The target is a cupin domain-containing protein from Actinomycetes, and the sequence here may be just one domain of it. The binding site is a patch of loops and neighbouring strands, approached by a helical minibinder of 73 residues.

Target sequence: MAEFFDDAPEATGPREAPETTVPPAPPAPAPAAAPAEPPPHFTLTRAETAATEYVSGQQTYRMLSARGPGLVLEPMLVHIAPGGKREDAYGHAGEEFAFVLEGELLYEVDGVEHRLYPGDSLHLRSSTPHSMYNDTDRVTTVVSVVTPRLF

Starting binder: QDPYLDSFRKGYLKEMKIVADFAKREGVSDKEADAVFKRAKKAFAASKTSDELIALYERLHDEVMRLVAKAQQ

Backbone model:
């Protein structure tokens, strides 16, 4: 069965039409195209390796994972200096996860303040107005994972 | 009536400032980074919907990241 015109057996495009019977027909967005070559991505970041840090206002960001095309998560270590001007809460597209490693974090979500202690975490859609602040006299350290990437 | 629009304008302008300052650190000239930020400020103020604002931010963010990539060569 090895002719040039044999049936191409498998063209199973991963366009999954889910299932059963009578779909309401808005065109589902096609799945995002896979990269033409979906390279493996694996990054190991050692704590003692000098990492690029970026300072903005009271916050110092250290990237915990390498940048790469098509990657969704941006994990960062964030140091938040005490005090400074407290920013108004704002929203934007995406999601944010935060886990407090050290210090206390004052986090406002939709007008409600939440104080986080080491070991506490939160997760929000970033469209909800939010802000974080360090009202203590010590540096607060947070693991932050955001989408889409900022940097 | 878009209830998120004013909040998104402020949030994205803050993010564009962070991104522009990042670009300067990565070797993009102050002039180029400041120019993109000024365009963002004007464009965000003129936007009419949150969807329009998100699309504007994505384009300007991509532009900044292209400048960063060029500066790193």
């Amino acid at each position: 069965m090895a002719e040039f015109f044999d049936d191409a057996p498998e063209a199973t495009g991963p366009r999954e039409a889910p299932e059963t019977t009578v779909p309401p027909a808005p065109p589902a967005p096609a799945p995002a195209a896979a990269p033409a070559e979906p390279p493996p991505h694996f990054t190991l970041t050692r704590a003692e390796t000098a990492a690029t840090e970026y300072v903005s206002g009271q916050q110092t960001y250290r990237m915990l994972s390498a940048r790469g095309p098509g990657l969704v998560l941006e994990p960062m270590l964030v140091h938040i200096a005490p005090g400074g001007k407290r920013e108004d809460a704002y929203g934007h597209a995406g999601e944010e996860f935060a886990f407090v490693l050290e210090g206390e974090l004052l986090y406002e979500v939709d007008g409600v303040e939440h104080r986080l202690y080491p070991g506490d975490s939160l997760h929000l859609r970033s469209s909800t107005p939010h802000s974080m602040y360090n009202d203590t006299d010590r540096v607060t350290t947070v693991v932050s994972v955001v989408t889409p990437r900022l940097f | 009536q878009d209830p998120y629009l004013d909040s998104f304008r402020k949030g994205y302008l803050k993010e564009m400032k962070i991104v522009a300052d990042f670009a300067k650190r990565e070797g993009v000239s102050d002039k180029e980074a400041d120019a993109v930020f000024k365009r963002a400020k004007k464009a965000f103020a003129a936007s009419k919907t949150s969807d329009e604002l998100i699309a504007l931010y994505e384009r300007l963010h991509d532009e900044v990241m292209r400048l960063v990539a060029k500066a790193q060569q």

The site includes target loop residues A89 to A93, S127 to P129, L150 and F151, and strand residues Y54 to S56. The binder meets it mainly through helix 1, with support from helix 3. All structures and binding changes below are computational predictions, not experimental observations. Each trial is compared with the reference, the best design so far.

## Trial 1: K10L and E26N

With K10L and E26N, both in helix 1, the predicted association with the target deteriorates. In the reference, binder K10 lies against target Y90, while binder E26 only grazes target T52. Leucine lacks lysine's reach and charge, but the variant cannot be placed reliably, so the cause remains open.

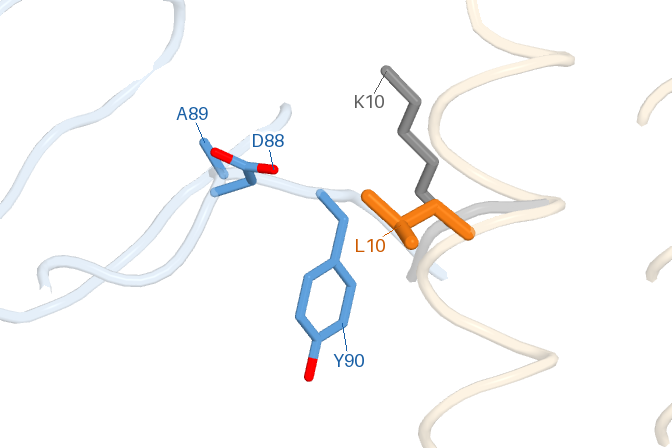
K10L near target D88, A89 and Y90, with the old side chain gray, the new one orange and target residues blue. Each close-up shows one of several predicted models, with close polar atoms joined by dashes; the text follows the consensus of the predictions, so the two can differ.

## Trial 2: F8V and E26M

The F8V/E26M variant is predicted to bind worse. On helix 1, F8 covers target G91, H92 and S127, whereas the smaller valine reaches only S127. Binder M26 finds no lasting partner. The pose shifts, bringing binder Y4 to target D110 and P129. Losing the ring's broad surface is a plausible cost, though neither mutation is tested alone.

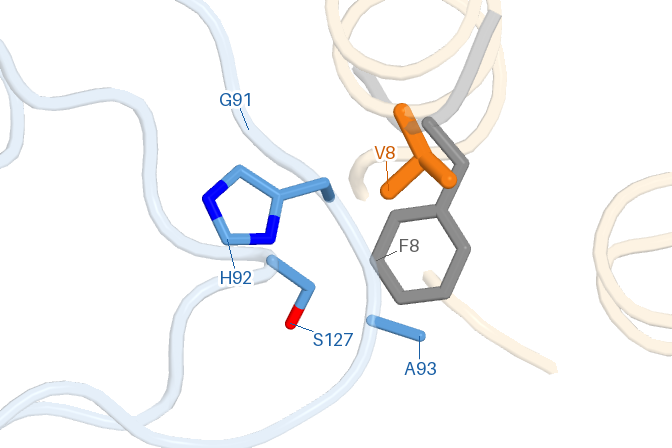
F8V near target G91, H92, A93 and S127, with the old binder overlaid on the new pose.

## Trial 3: E26N and I54M

For E26N with I54M, computed binding is weaker than that of the reference. Binder E26 hardly meets target T52, while binder I54, on helix 3, rests against target A93. Methionine keeps that position nonpolar but makes it more flexible. No dependable pose emerges to explain the decline.

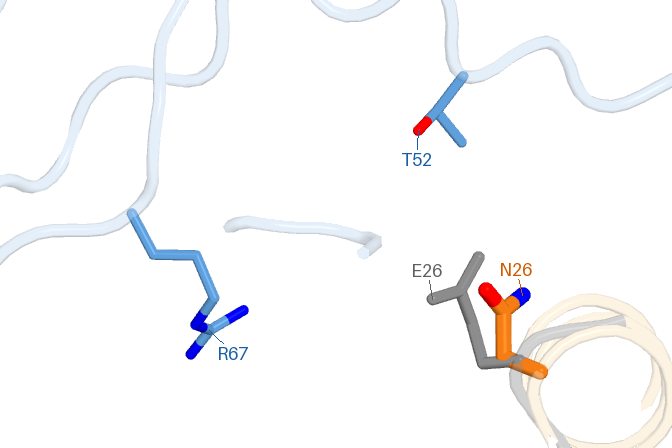
E26N near target T52 and R67.

## Trial 4: G11Y and I18L

With G11Y and I18L in helix 1, the modelled association weakens. Binder G11 just brushes target Y90 and G91, and binder I18 sits against target S56, L150 and F151. A tyrosine could crowd the loop, and leucine branches differently from isoleucine, but the variant's position is too uncertain to confirm either effect.

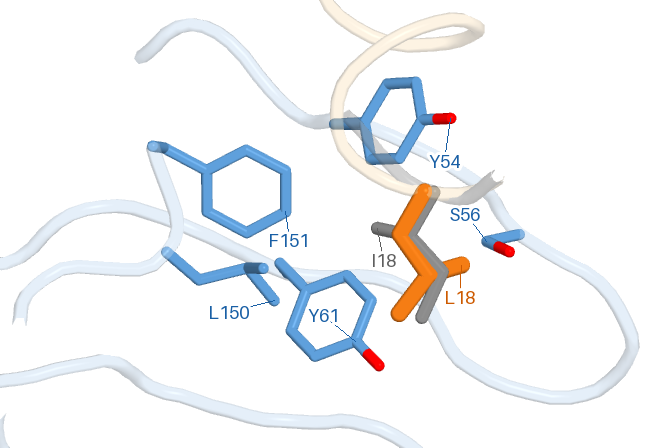
I18L near target Y54, S56, Y61, L150 and F151, with the variant overlaid on the earlier pose.

## Trial 5: G11S and D21S

The G11S/D21S variant is expected to bind far worse. Binder D21, on helix 1, has no stable contact to lose, and serine adds only a small side chain at position 11, beside target Y90 and G91. Space there may be tight, although without a trustworthy pose the large drop is unexplained.

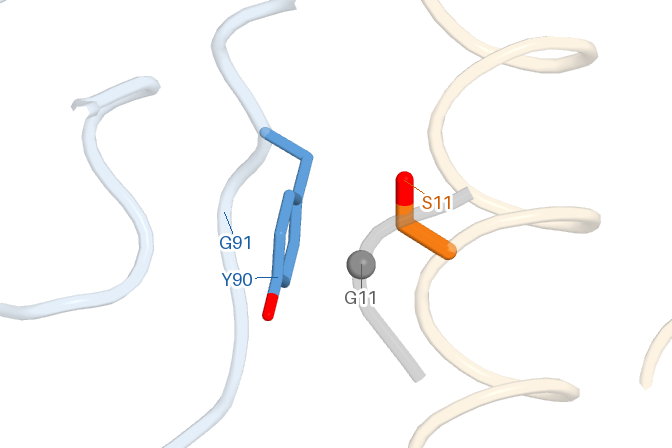
G11S near target Y90 and G91.

## Trial 6: G11N and H61F

For G11N with H61F, predicted binding falls far below the reference. Binder H61, on helix 3, hydrogen-bonds to the backbone of target L150, which a phenylalanine side chain cannot do. Asparagine meanwhile adds bulk beside target Y90 and G91. Either could matter, and the model settles on no clear arrangement.

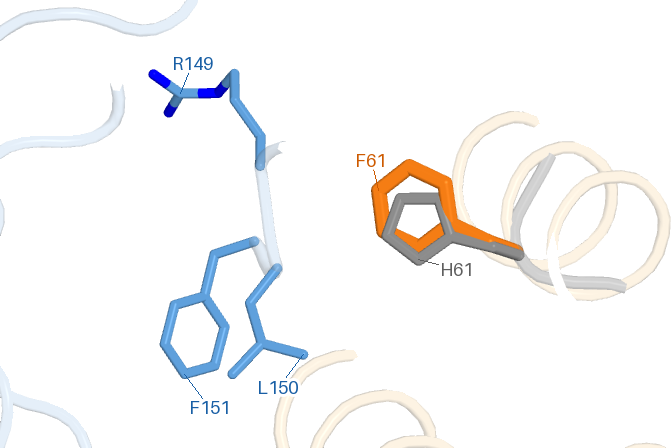
H61F near target R149, L150 and F151, with the variant overlaid on the earlier pose.

## Trial 7: S7N and Y12N

With S7N and Y12N in helix 1, the predicted association improves greatly. Binder S7 hydrogen-bonds to the backbone of target G91. N7 keeps that bond, adds one to the A89 backbone, and lies against Y90 and P129. An amide reaches farther than a hydroxyl and can both donate and accept, which plausibly suits this exposed backbone.

Binder N12, like the tyrosine before it, touches target H92 and bonds to the A93 backbone. Elsewhere, binder Y4 gains target P129 and binder F8 and Y57 gain target A93, while binder H61 loses its bond to target L150. The contacts point toward N7 without isolating it. Both mutations enter the reference.

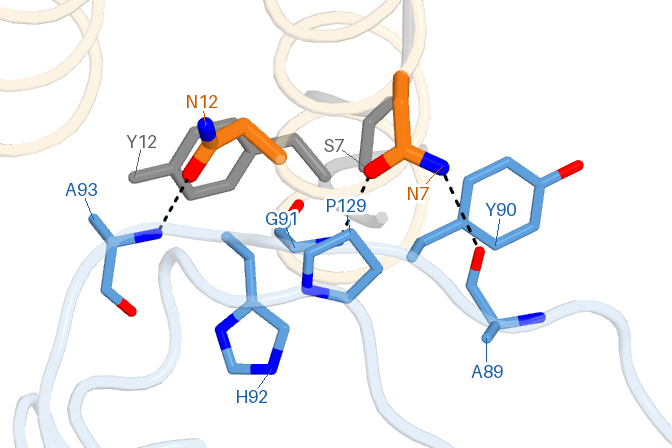
S7N and Y12N near target A89 to A93 and P129.

## Trial 8: V19L and Y57I

The V19L/Y57I variant is predicted to bind far worse. On helix 1, L19 meets target L150 just as valine does. On helix 3, Y57 spans target A93 and P148, but isoleucine scarcely reaches A93. Binder H61 regains its bond to target L150, while other packing on target Y90, P148 and R149 disappears. Losing the long aromatic side chain seems the likelier cause.

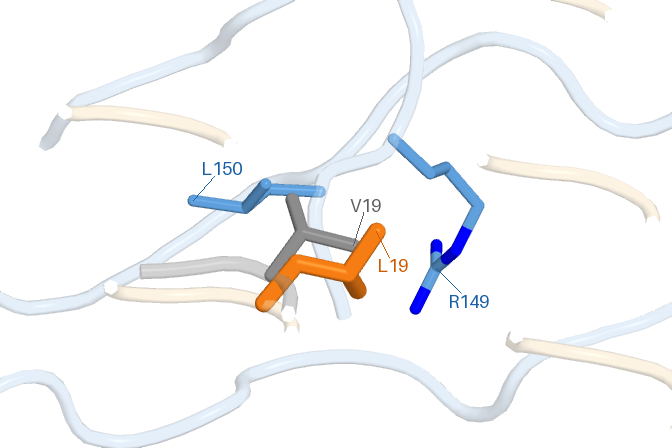
V19L near target R149 and L150.

## Trial 9: N12Y and E15F

For N12Y with E15F, computed binding is far stronger than that of the reference. The restored binder Y12 keeps the contacts with target H92 and the A93 backbone. One turn along helix 1, E15 touches only target H92, whereas F15 packs against Y90, H92, L150 and F151. These largely aromatic and nonpolar neighbours should suit a phenyl ring better than a carboxylate.

The pose shifts: binder N7 trades its bond to target A89 for a backbone-to-backbone bond with G91, binder Y4 moves to target S127, and binder K14 bonds to target S56. F15 is the more obvious contributor, but the gain belongs to the pair, and both carry forward.

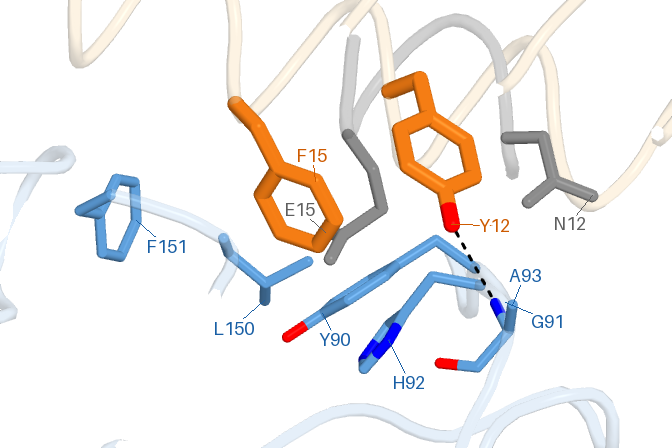
E15F and N12Y near target Y90 to A93, L150 and F151.

## Trial 10: G11N and F15Y

With G11N and F15Y, the modelled association deteriorates sharply. Binder N11 hydrogen-bonds to target Y90 and touches H92, but binder Y15 loses both of those rings, keeping L150 and F151. Binder N7 also gives up target P129 and its backbone-to-backbone bond with G91. The new side chain at 11 may gain its contacts at its neighbours' expense.

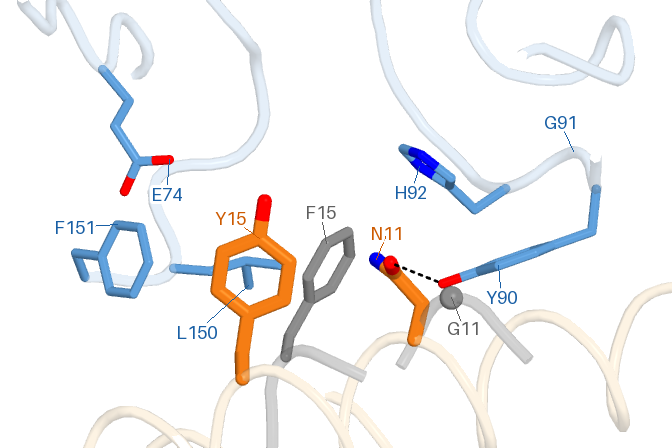
F15Y and G11N near target Y90, G91, H92, L150 and F151.

## Trial 11: Y4Q and I18L

The Y4Q/I18L variant is expected to bind worse. Early in helix 1, glutamine largely loses the packing of Y4 on target S127. Binder L18 keeps isoleucine's contacts with target Y54, V55, S56 and F151 and adds target Y61. Binder K14 switches from target S56 to Q59 and Y61, and binder R25 leaves target V55. Either the missing ring or this rearrangement could be responsible.

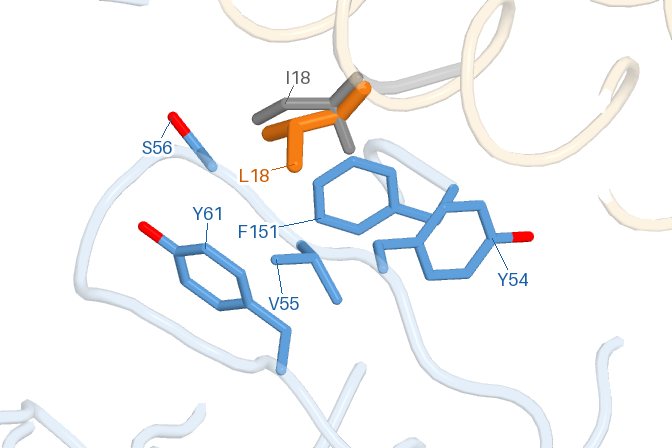
I18L near target Y54, V55, S56, Y61 and F151.

## Trial 12: F15Y and R25Q

For F15Y with R25Q, predicted binding is weaker than that of the reference. Binder Y15 hydrogen-bonds to target H92 and keeps L150, but loses Y90 and F151. Farther along helix 1, Q25 replaces arginine's packing on target V55 with a bond to its backbone and contact with Y54. Both F15Y variants touch less of the target at this position, suggesting that the hydroxyl disturbs the ring's fit.

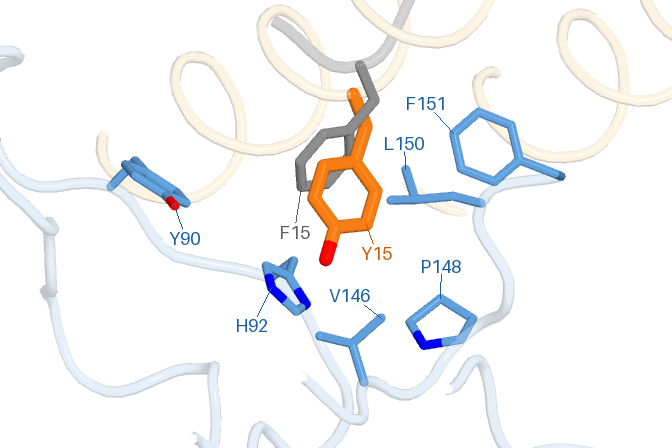
F15Y near target Y90, H92, L150 and F151.

## Trial 13: F8Y and Y12G

With F8Y and Y12G, the computed association declines. Binder Y8 keeps target H92, A93 and S127 but loses G91. Binder G12 only skims target G91, giving up tyrosine's packing on H92 and its bond to the A93 backbone. Tyrosine and asparagine both provide those contacts, so their absence probably matters. Glycine also tends to destabilize helices.

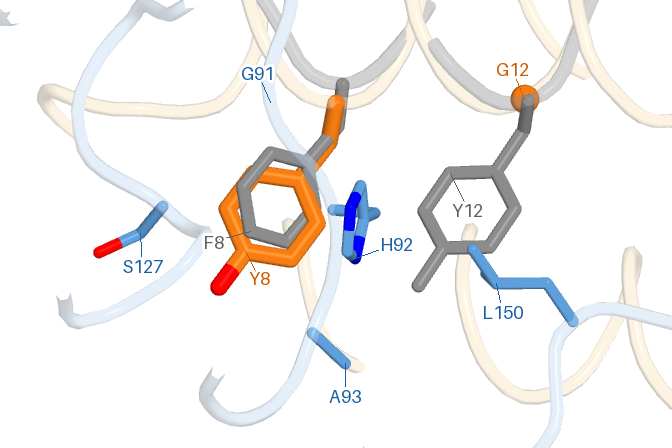
F8Y and Y12G near target G91, H92, A93, S127 and L150.

## Trial 14: G11F and E26N

The G11F/E26N variant is predicted to bind worse. Binder position 26 stays clear of the target, while binder F11 packs against target Y90, G91, H92 and L150. As in trial 10, however, binder Y4 leaves target S127, and binder N7 loses target P129 and the backbone-to-backbone bond with G91. Glycine may be what lets the helix approach this loop closely.

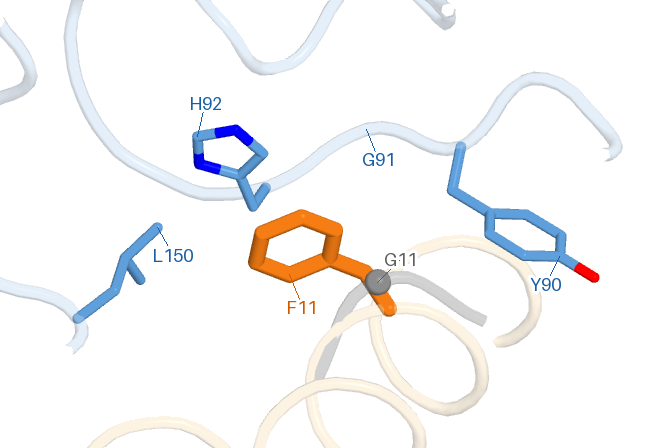
G11F near target Y90, G91, H92 and L150.

## Trial 15: F8Y and V19W

For F8Y with V19W, modelled binding falls below the reference. Binder Y8 retains all of phenylalanine's contacts. Binder W19 adds target Y54 to valine's contact with F151, but binder F15 loses F151, and binder I18 and R25 lose target V55. The bulky indole may displace its neighbours, although a cost from F8Y cannot be excluded.

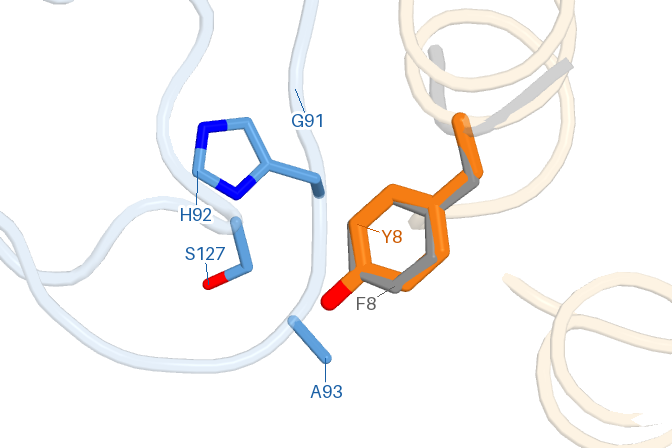
F8Y near target G91, H92, A93 and S127.

## Trial 16: Y12N and H61Y

With Y12N and H61Y, the predicted association deteriorates greatly. Binder N12 again preserves the contacts with target H92 and A93. On helix 3, H61 now bonds to target R67 and packs against R67 and F151. Tyrosine abandons R67, lying on R149 and L150 and bonding to the F151 backbone. The pose shifts, breaking binder N7's backbone-to-backbone bond with target G91 and binder K14's bond to target S56. The larger ring may be the cause, though Y12N is untested alone in this setting.

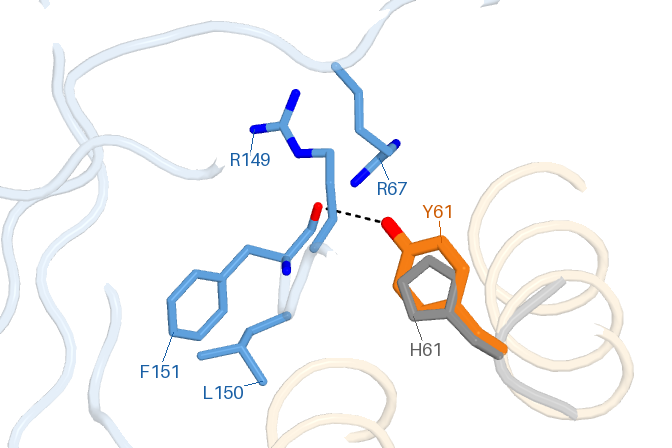
H61Y near target R67, R149, L150 and F151, with the old binder overlaid on the new pose.

## What this target wants

The best design is that of trial 9. It differs from the start only by S7N and E15F, since position 12 returns to tyrosine. It is predicted to bind far better than the start, with a confidently modelled interface.

Final binder: QDPYLDNFRKGYLKFMKIVADFAKREGVSDKEADAVFKRAKKAFAASKTSDELIALYERLHDEVMRLVAKAQQ

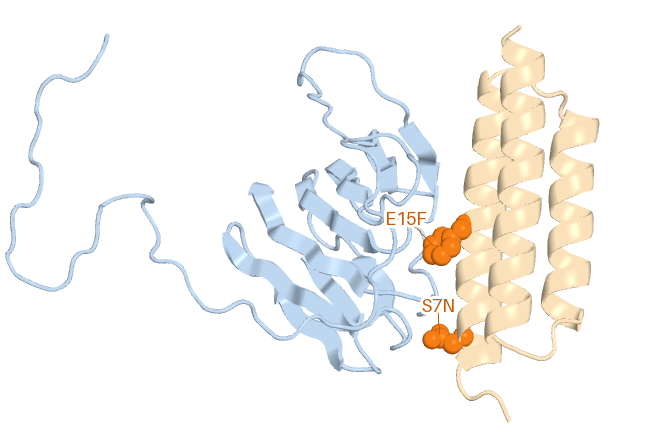
The final complex, with the target pale blue, the binder pale orange and side chains that differ from the start as orange spheres.

The predictions favor a helix 1 lying close against the target's Y90 to A93 loop. On the binder, that means asparagine at 7 to bond with the target backbone, phenylalanine at 8, glycine at 11, and a side chain at 12, here tyrosine, that meets target H92 and the A93 backbone. Phenylalanine at 15 bridges this loop to target L150 and F151.

Around that core, the favored binder keeps Y4 on target S127, and K14 bonding to target S56 and forming a salt bridge with E87. Its nonpolar I18, V19 and F22 cover the target's Y54 strand and F151. From helix 3, Y57 meets target L150, and H61 meets target R67 and F151.

The predictions disfavor adding a side chain at binder position 11, adding a hydroxyl at 8 or 15, removing the ring at 4, 8 or 57, stripping 12 to glycine, enlarging 19, or replacing H61 with a larger ring. Because every trial pairs mutations, these remain inferences. Across them, a new contact is a poor guide to predicted binding when it comes at the cost of the contacts around it.